Single substitutions in a minibinder against a DUF86 domain-containing protein

Target, from Sphingomonas oligophenolica: MSSRRVADRLTDVIDNIDAIARYIGTSTFEDYAADRLRKDATERCLERIIEAVVKIGNEQMSVVDPAFPVERARGLGNMLRHAYEEIDEGLIYNVVVDELPRLRAACAAALAS

Starting binder, 73 residues: NSGKELIRILIKLLFSGDDIEVEQIIRYDANDEAAVKIAEELARVLEAEGKYDVEFRKVSDDTSELIIRPKKQ

Structure prediction before any mutation:
């Protein structure tokens, strides 16, 4: 994958993380859990983030963020597609609140370099 | 049910950041196709990391186990 295509996918990751941040806003988990539209939009953006990271691939992601577990992310994406009804919305909320900011910082740094 | 338990464990393992430090044994319904796919995907992810021995064990016609053992060095 060319460096231009990697940069486009890193931008997609950042854009979707920023969209999730807007959807969540200052919501508590209880507010989030009660709002189907917000949940669906957040999960859609999470799937897009995962797809972008998977398409970047292990080799290029090891340069962007060597600590990022691409294969674990691929596994989560597979679960979202095949077992969506069984996913605990609390676990999704925690992922997007706790883990995505670190990924965003790594992607932004890679684009600036 | 067994599919939800596997998904909870997968998400916890994938995004908690913690290594698995002690043996884990996860039982699932061998006739539930979603549970089987989840168990196979979890095994694939953990084997790819190279830090675990992963084993499937048939307990009965209806029950299987996924066993995750951290490698010792």
């Amino acid at each position: 994958m060319s460096s231009r295509r990697v940069a486009d996918r890193l931008t997609d990751v950042i854009d979707n993380i920023d969209a999730i941040a807007r959807y969540i806003g200052t919501s508590t988990f209880e507010d989030y859990a009660a709002d189907r539209l917000r949940k669906d939009a957040t999960e859609r953006c999470l799937e897009r983030i995962i797809e972008a990271v998977v398409k970047i691939g292990n080799e290029q992601m090891s340069v962007v963020d060597p600590a990022f577990p691409v294969e674990r992310a691929r596994g989560l994406g597979n679960m979202l597609r095949h077992a969506y009804e069984e996913i605990d919305e609390g676990l999704i909320y925690n992922v997007v609140v706790d883990e995505l900011p670190r990924l965003r910082a790594a992607c932004a740094a890679a684009l600036a370099s | 049910n067994s599919g939800k338990e596997l998904i909870r464990i997968l998400i916890k393992l994938l995004f908690s950041g913690d290594d698995i430090e002690v043996e884990q044994i996860i039982r699932y319904d061998a006739n539930d196709e979603a549970a089987v796919k989840i168990a196979e995907e979890l095994a694939r992810v953990l084997e790819a990391e190279g830090k675990y021995d992963v084993e499937f064990r048939k307990v009965s016609d209806d029950t299987s186990e996924l066993i995750i053992r951290p490698k010792k060095q």

The target site comprised a largely helical stretch from Glu71 to His82, the loops on either side, and further helical residues including Leu46, Leu91, Val95 and Leu100. All structures and effects on binding reported here were computed, and none was measured in a laboratory. Each mutant was compared with the baseline, the best design up to that point. The first baseline was the starting binder, which could not be placed on the target with confidence.

(1) F15L replaced an aromatic residue in the binder's first helix that had no assignable contacts. The substitution yielded a predicted binder roughly equivalent to the baseline and was not kept. With the smaller, aliphatic leucine, the placement remained uncertain.

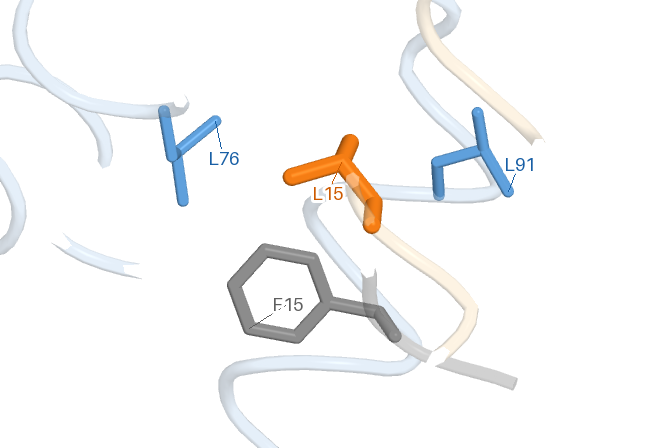
F15L near target Leu76 and Leu91, with the old binder laid onto the new pose; close-ups show the old side chain in gray, the new one in orange and target residues in blue. These views use one predicted model apiece and draw its polar contacts as dashes; only those that persist from model to model count as bonds in the text.

(2) L14Y altered the neighbouring binder residue, Leu14, whose partners were likewise unknown. When it was applied, predicted binding weakened, and the mutant was dropped. Tyr14 had no reliable pose either, so a penalty for its bulky ring could only be conjectured.

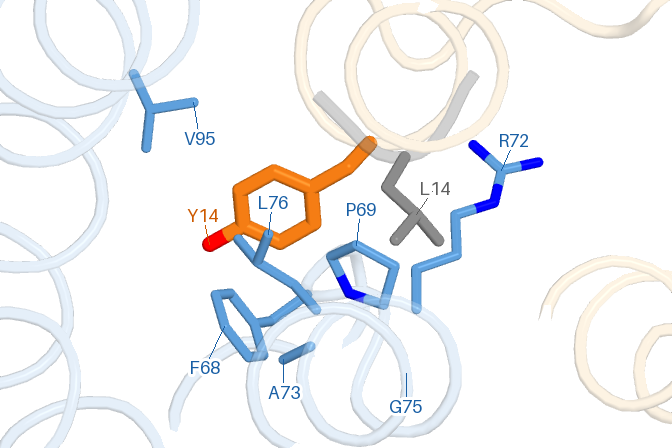
L14Y with target Phe68, Arg72, Ala73 and Leu76.

(3) F15T exchanged the still unplaced Phe15 for a small, β-branched polar residue. The mutant was expected to bind about as well as the baseline, which stayed. Thr15 packed against target Val95, but this contact brought no clear advantage.

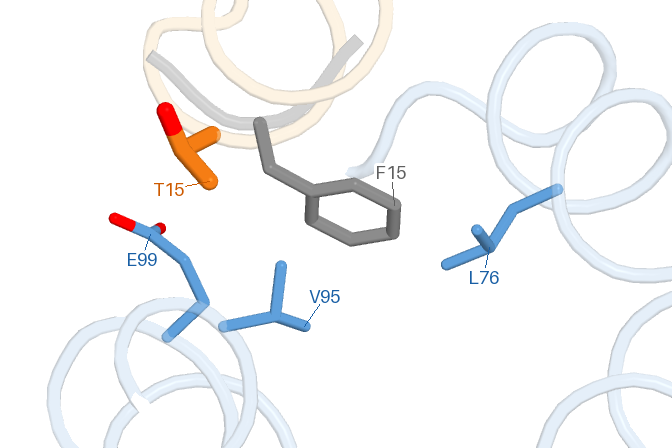
F15T with target Leu76, Val95 and Glu99.

(4) I11F put an aromatic ring in place of Ile11, a first-helix residue with no established partners. It yielded a binder of similar predicted strength and was set aside. The added hydrophobic surface did not settle the binder into a dependable position.

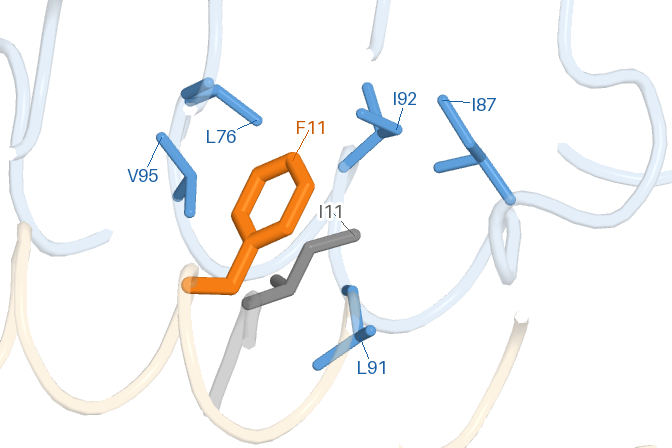
I11F with target Leu76, Ile87, Leu91 and Val95.

(5) A48V enlarged Ala48 in the binder's second helix, for which no contacts could be assigned. Modelled binding persisted essentially unchanged, and alanine was retained. The complex was still too uncertain to show what valine touched.

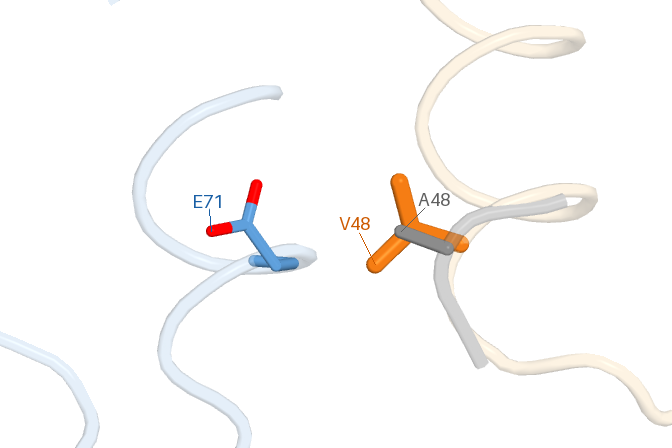
A48V with target Glu71.

(6) I7R introduced a positive charge at Ile7, another first-helix residue without known contacts. The mutant was expected to fall short of the baseline and was discarded. Losing a hydrophobic side chain may have been costly, but no trustworthy pose was available to explain the result.

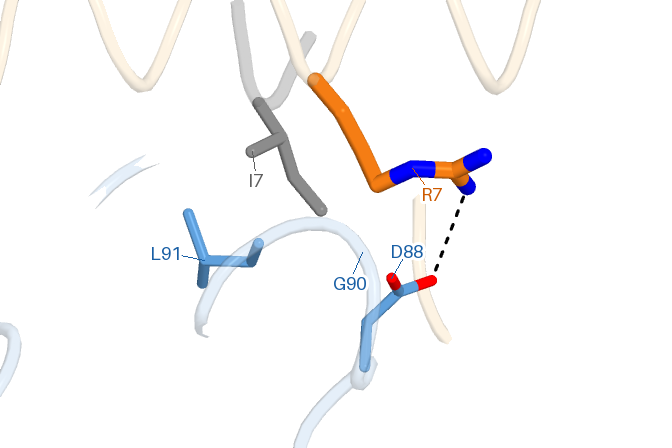
I7R near target Asp88, Gly90 and Leu91, with the old binder laid onto the new pose.

(7) L14V shortened Leu14, still without defined partners, by one carbon. It yielded a far tighter predicted binder, which became the baseline. The binder now adopted a confident pose, with Val14 packed against target Phe68, Arg72, Ala73 and Leu76. Valine was preferred to leucine, and leucine to tyrosine, suggesting a shallow hydrophobic recess where only a compact side chain let the helix sit close.

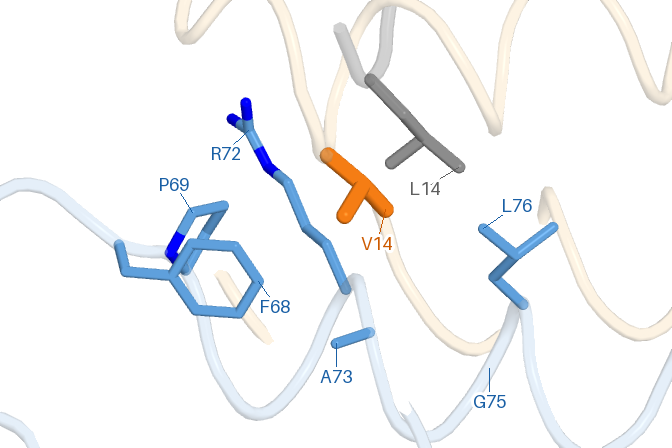
L14V with target Phe68, Arg72, Ala73 and Leu76.

(8) E41R reversed the charge of Glu41 in the second helix, which lay against target Gly75 and Met79 and hydrogen-bonded to Asn78. Predicted binding weakened, so glutamate stayed. Arg41 packed against Gly75 and Asn78 but lost the hydrogen bond and the Met79 contact. Binder Ile38 also stopped packing on target Ala83, as did binder Glu49 on target Arg72, suggesting that the longer side chain had disturbed the seating of the helix.

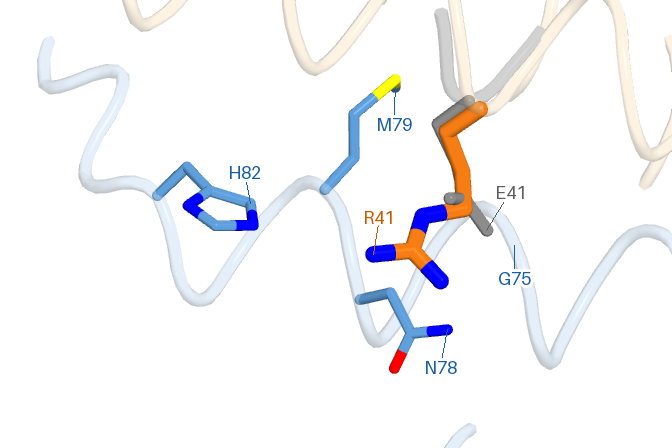
E41R with target Gly75, Asn78, Met79 and His82.

(9) I11M replaced Ile11, now resting on target Leu76, Ile87 and Leu91, with a flexible, unbranched residue. The mutant was expected roughly to equal the baseline and was not adopted. Met11 kept Leu76 and Leu91 but lost Ile87, while binder Ile7 lost target Glu86. This hydrophobic patch apparently tolerated some change in side-chain shape.

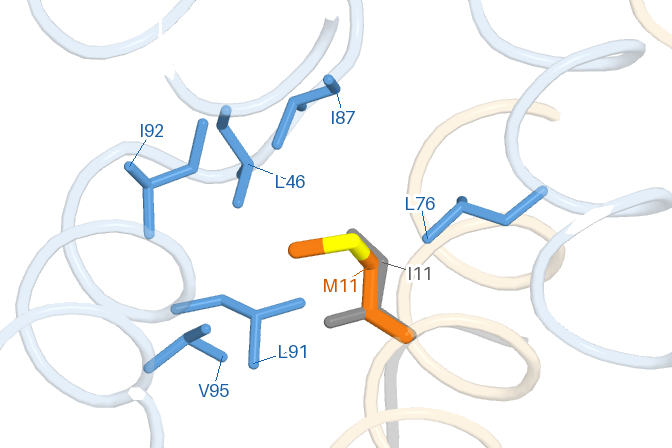
I11M with target Leu76, Ile87 and Leu91.

(10) L13I altered binder Leu13, which packed against target Arg72 and shared a backbone hydrogen bond with it. The substitution yielded a looser predicted binder and was dropped. Ile13 preserved both interactions, but binder Ile7 lost target Glu86 and binder Lys12 lost target Leu91. Branching next to the backbone may have shifted the helix, although the local contacts did not explain the decline.

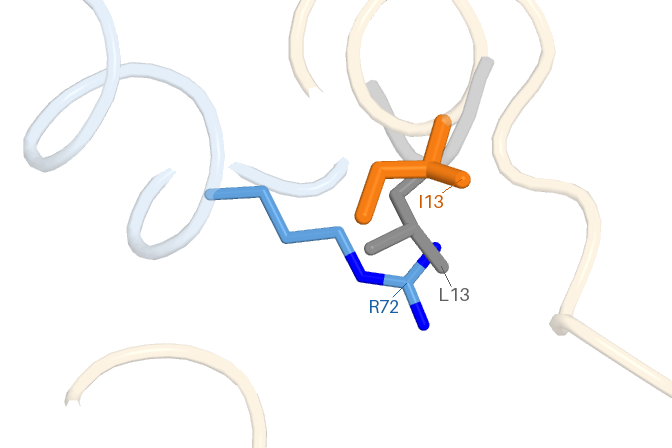
L13I with target Arg72.

(11) L13Y placed an aromatic ring at the same position, where leucine met Arg72 through packing and a backbone hydrogen bond. Predicted binding weakened sharply, and leucine was retained. The binder could no longer be positioned reliably. Taken with L13I, this suggested that leucine's particular shape mattered, either against Arg72 or within the binder's own fold.

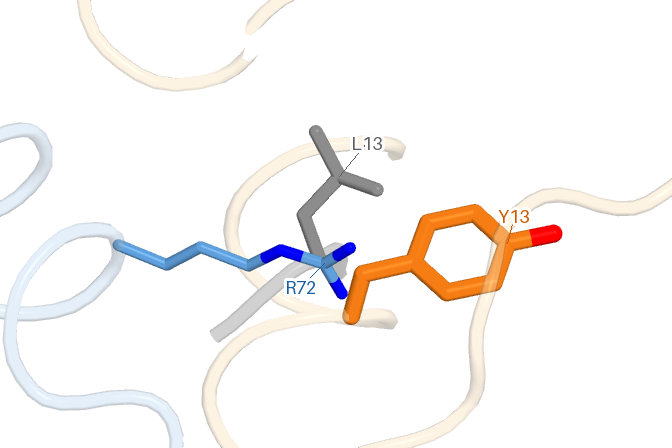
L13Y with target Arg72.

(12) E49I removed the charge of Glu49 in the second helix, which packed against target Arg72 and formed a salt bridge with it. The mutant was expected to fall far short of the baseline and was discarded. No dependable pose remained. Isoleucine could not pair with the arginine's positive charge, so the salt bridge had probably helped anchor the binder.

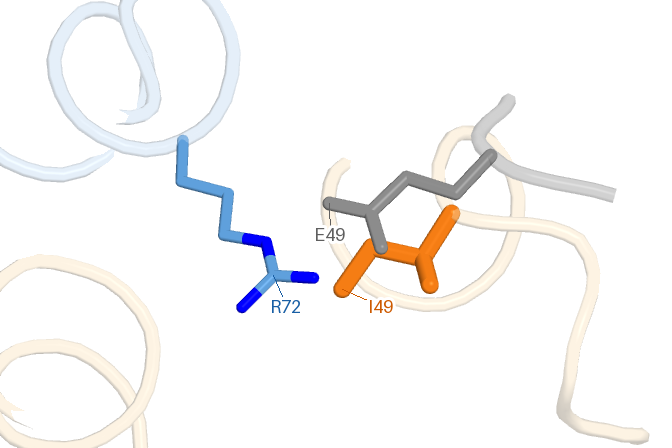
E49I with target Arg72.

(13) L6F enlarged Leu6, a first-helix residue with no consistent target contact. It yielded a tighter predicted binder and became the baseline, alongside the earlier L14V. Phe6 only grazed target Met79. Elsewhere, binder Leu10 gained packing on target Gly75, binder Lys4 and Ile7 lost it on Glu86, and Ile7 also left Ile87. The benefit was therefore probably indirect, perhaps from an adjustment in how the helix lay.

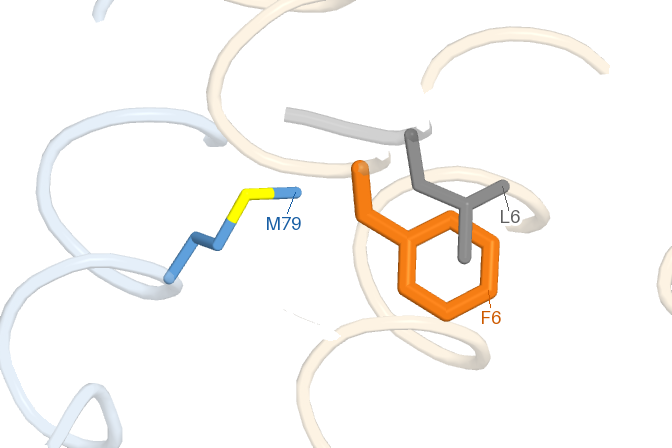
L6F with target Met79.

(14) I38N put a polar residue in place of Ile38, which packed from the second helix against target Met79, His82 and Ala83. Modelled binding stayed about level, and the baseline stood. Asn38 kept only the Met79 contact, implying that packing on His82 and Ala83 from this position contributed little.

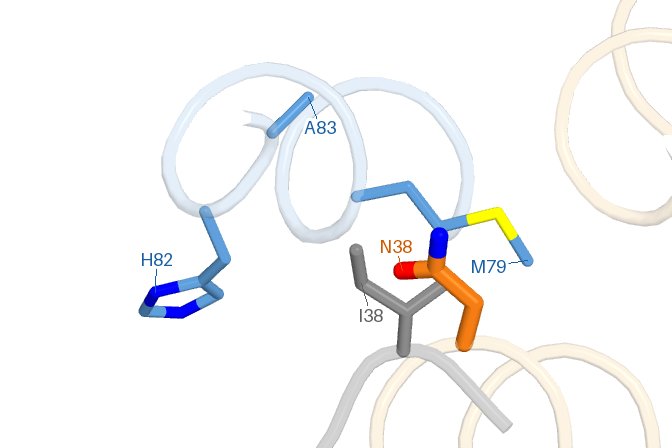
I38N with target Met79, His82 and Ala83.

(15) A34S added a hydroxyl to second-helix Ala34, which just brushed target His82. The mutant was expected to match the baseline and was not carried forward. Ser34 hydrogen-bonded to the His82 backbone, but such a bond may have done little more than replace one to water.

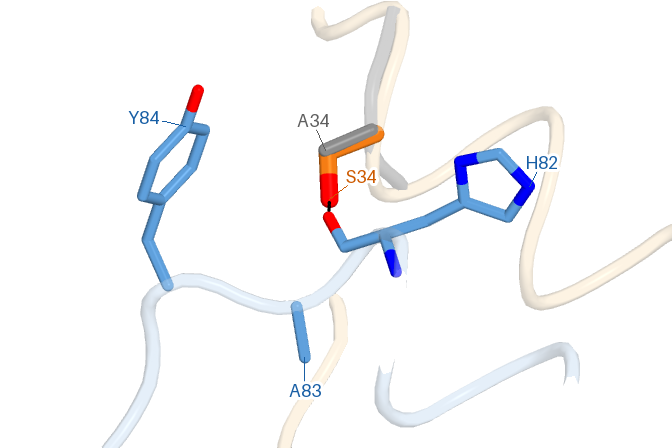
A34S with target His82, Ala83 and Tyr84.

(16) N1S changed the binder's N-terminal Asn1, which made only glancing contact with target Glu85. It yielded a predicted binder comparable to the baseline, and asparagine stayed. Ser1 had no persistent partner, consistent with a mobile terminus that added little to the interface.

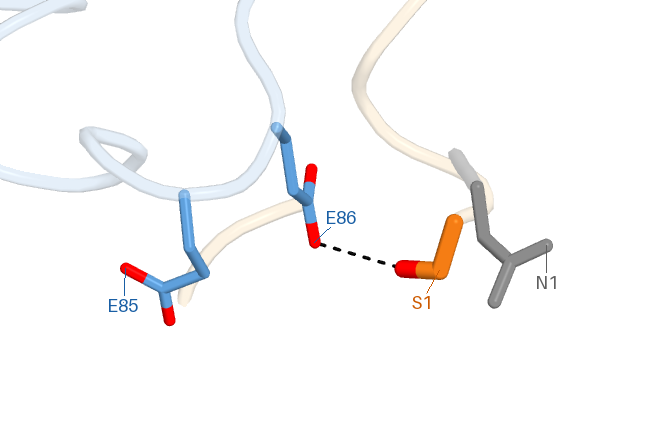
N1S with target Glu85 and Glu86.

(17) L10M replaced first-helix Leu10, which sat against target Gly75, Leu76 and Met79. Predicted binding weakened greatly, and the mutant was dropped. The model no longer located the binder with confidence. Because methionine is also hydrophobic, the fit probably depended on leucine's branched shape against the flat surface left by Gly75.

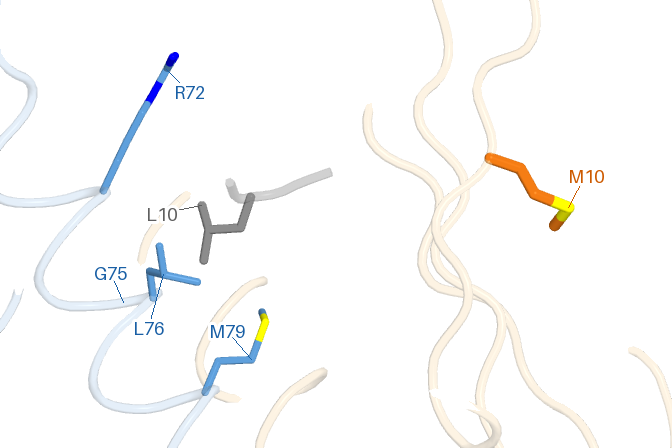
L10M with target Arg72, Gly75, Leu76 and Met79, the mutant laid onto the earlier design's pose.

The best design carried L6F+L14V, had a confidently modelled interface and was predicted to bind far better than the starting binder.

Final binder: NSGKEFIRILIKLVFSGDDIEVEQIIRYDANDEAAVKIAEELARVLEAEGKYDVEFRKVSDDTSELIIRPKKQ

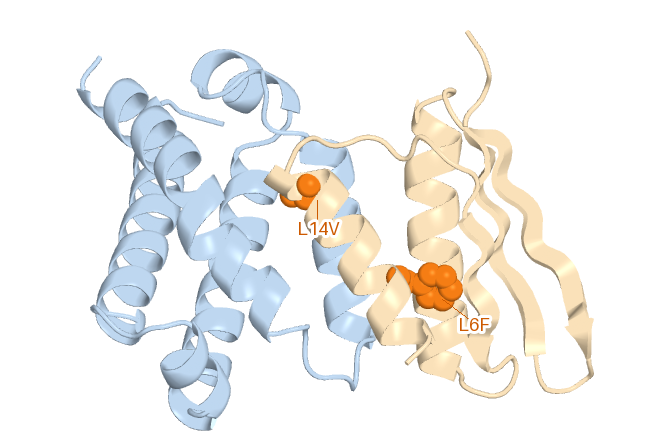
The final complex, with the target in pale blue, the binder in pale orange and the side chains that differ from the start as orange spheres.

Overall, the predictions favored a closely fitted hydrophobic face on the binder's first helix. It called for compact valine at position 14, against target Phe68, Arg72, Ala73 and Leu76, and leucine at position 10, against Gly75, Leu76 and Met79. Position 11 accepted isoleucine or methionine over Leu76 and Leu91, and phenylalanine at position 6 appeared to help indirectly. Binder Phe15 reached target Leu46, Phe68, Val95 and Leu100, although it was varied only before the pose had settled.

Target Arg72 was the main polar anchor, forming salt bridges with binder Glu49 and Asp19 and meeting Leu13 through packing and a backbone hydrogen bond. Glutamate was preferred at position 41, beside target Gly75, Asn78 and Met79, whereas the changes tried at binder positions 1, 34 and 38 mattered little. The predictions disfavored larger residues at 14, replacing leucine at 10 or 13 even with a similar side chain, arginine at 7 or 41, and loss of the acid at 49.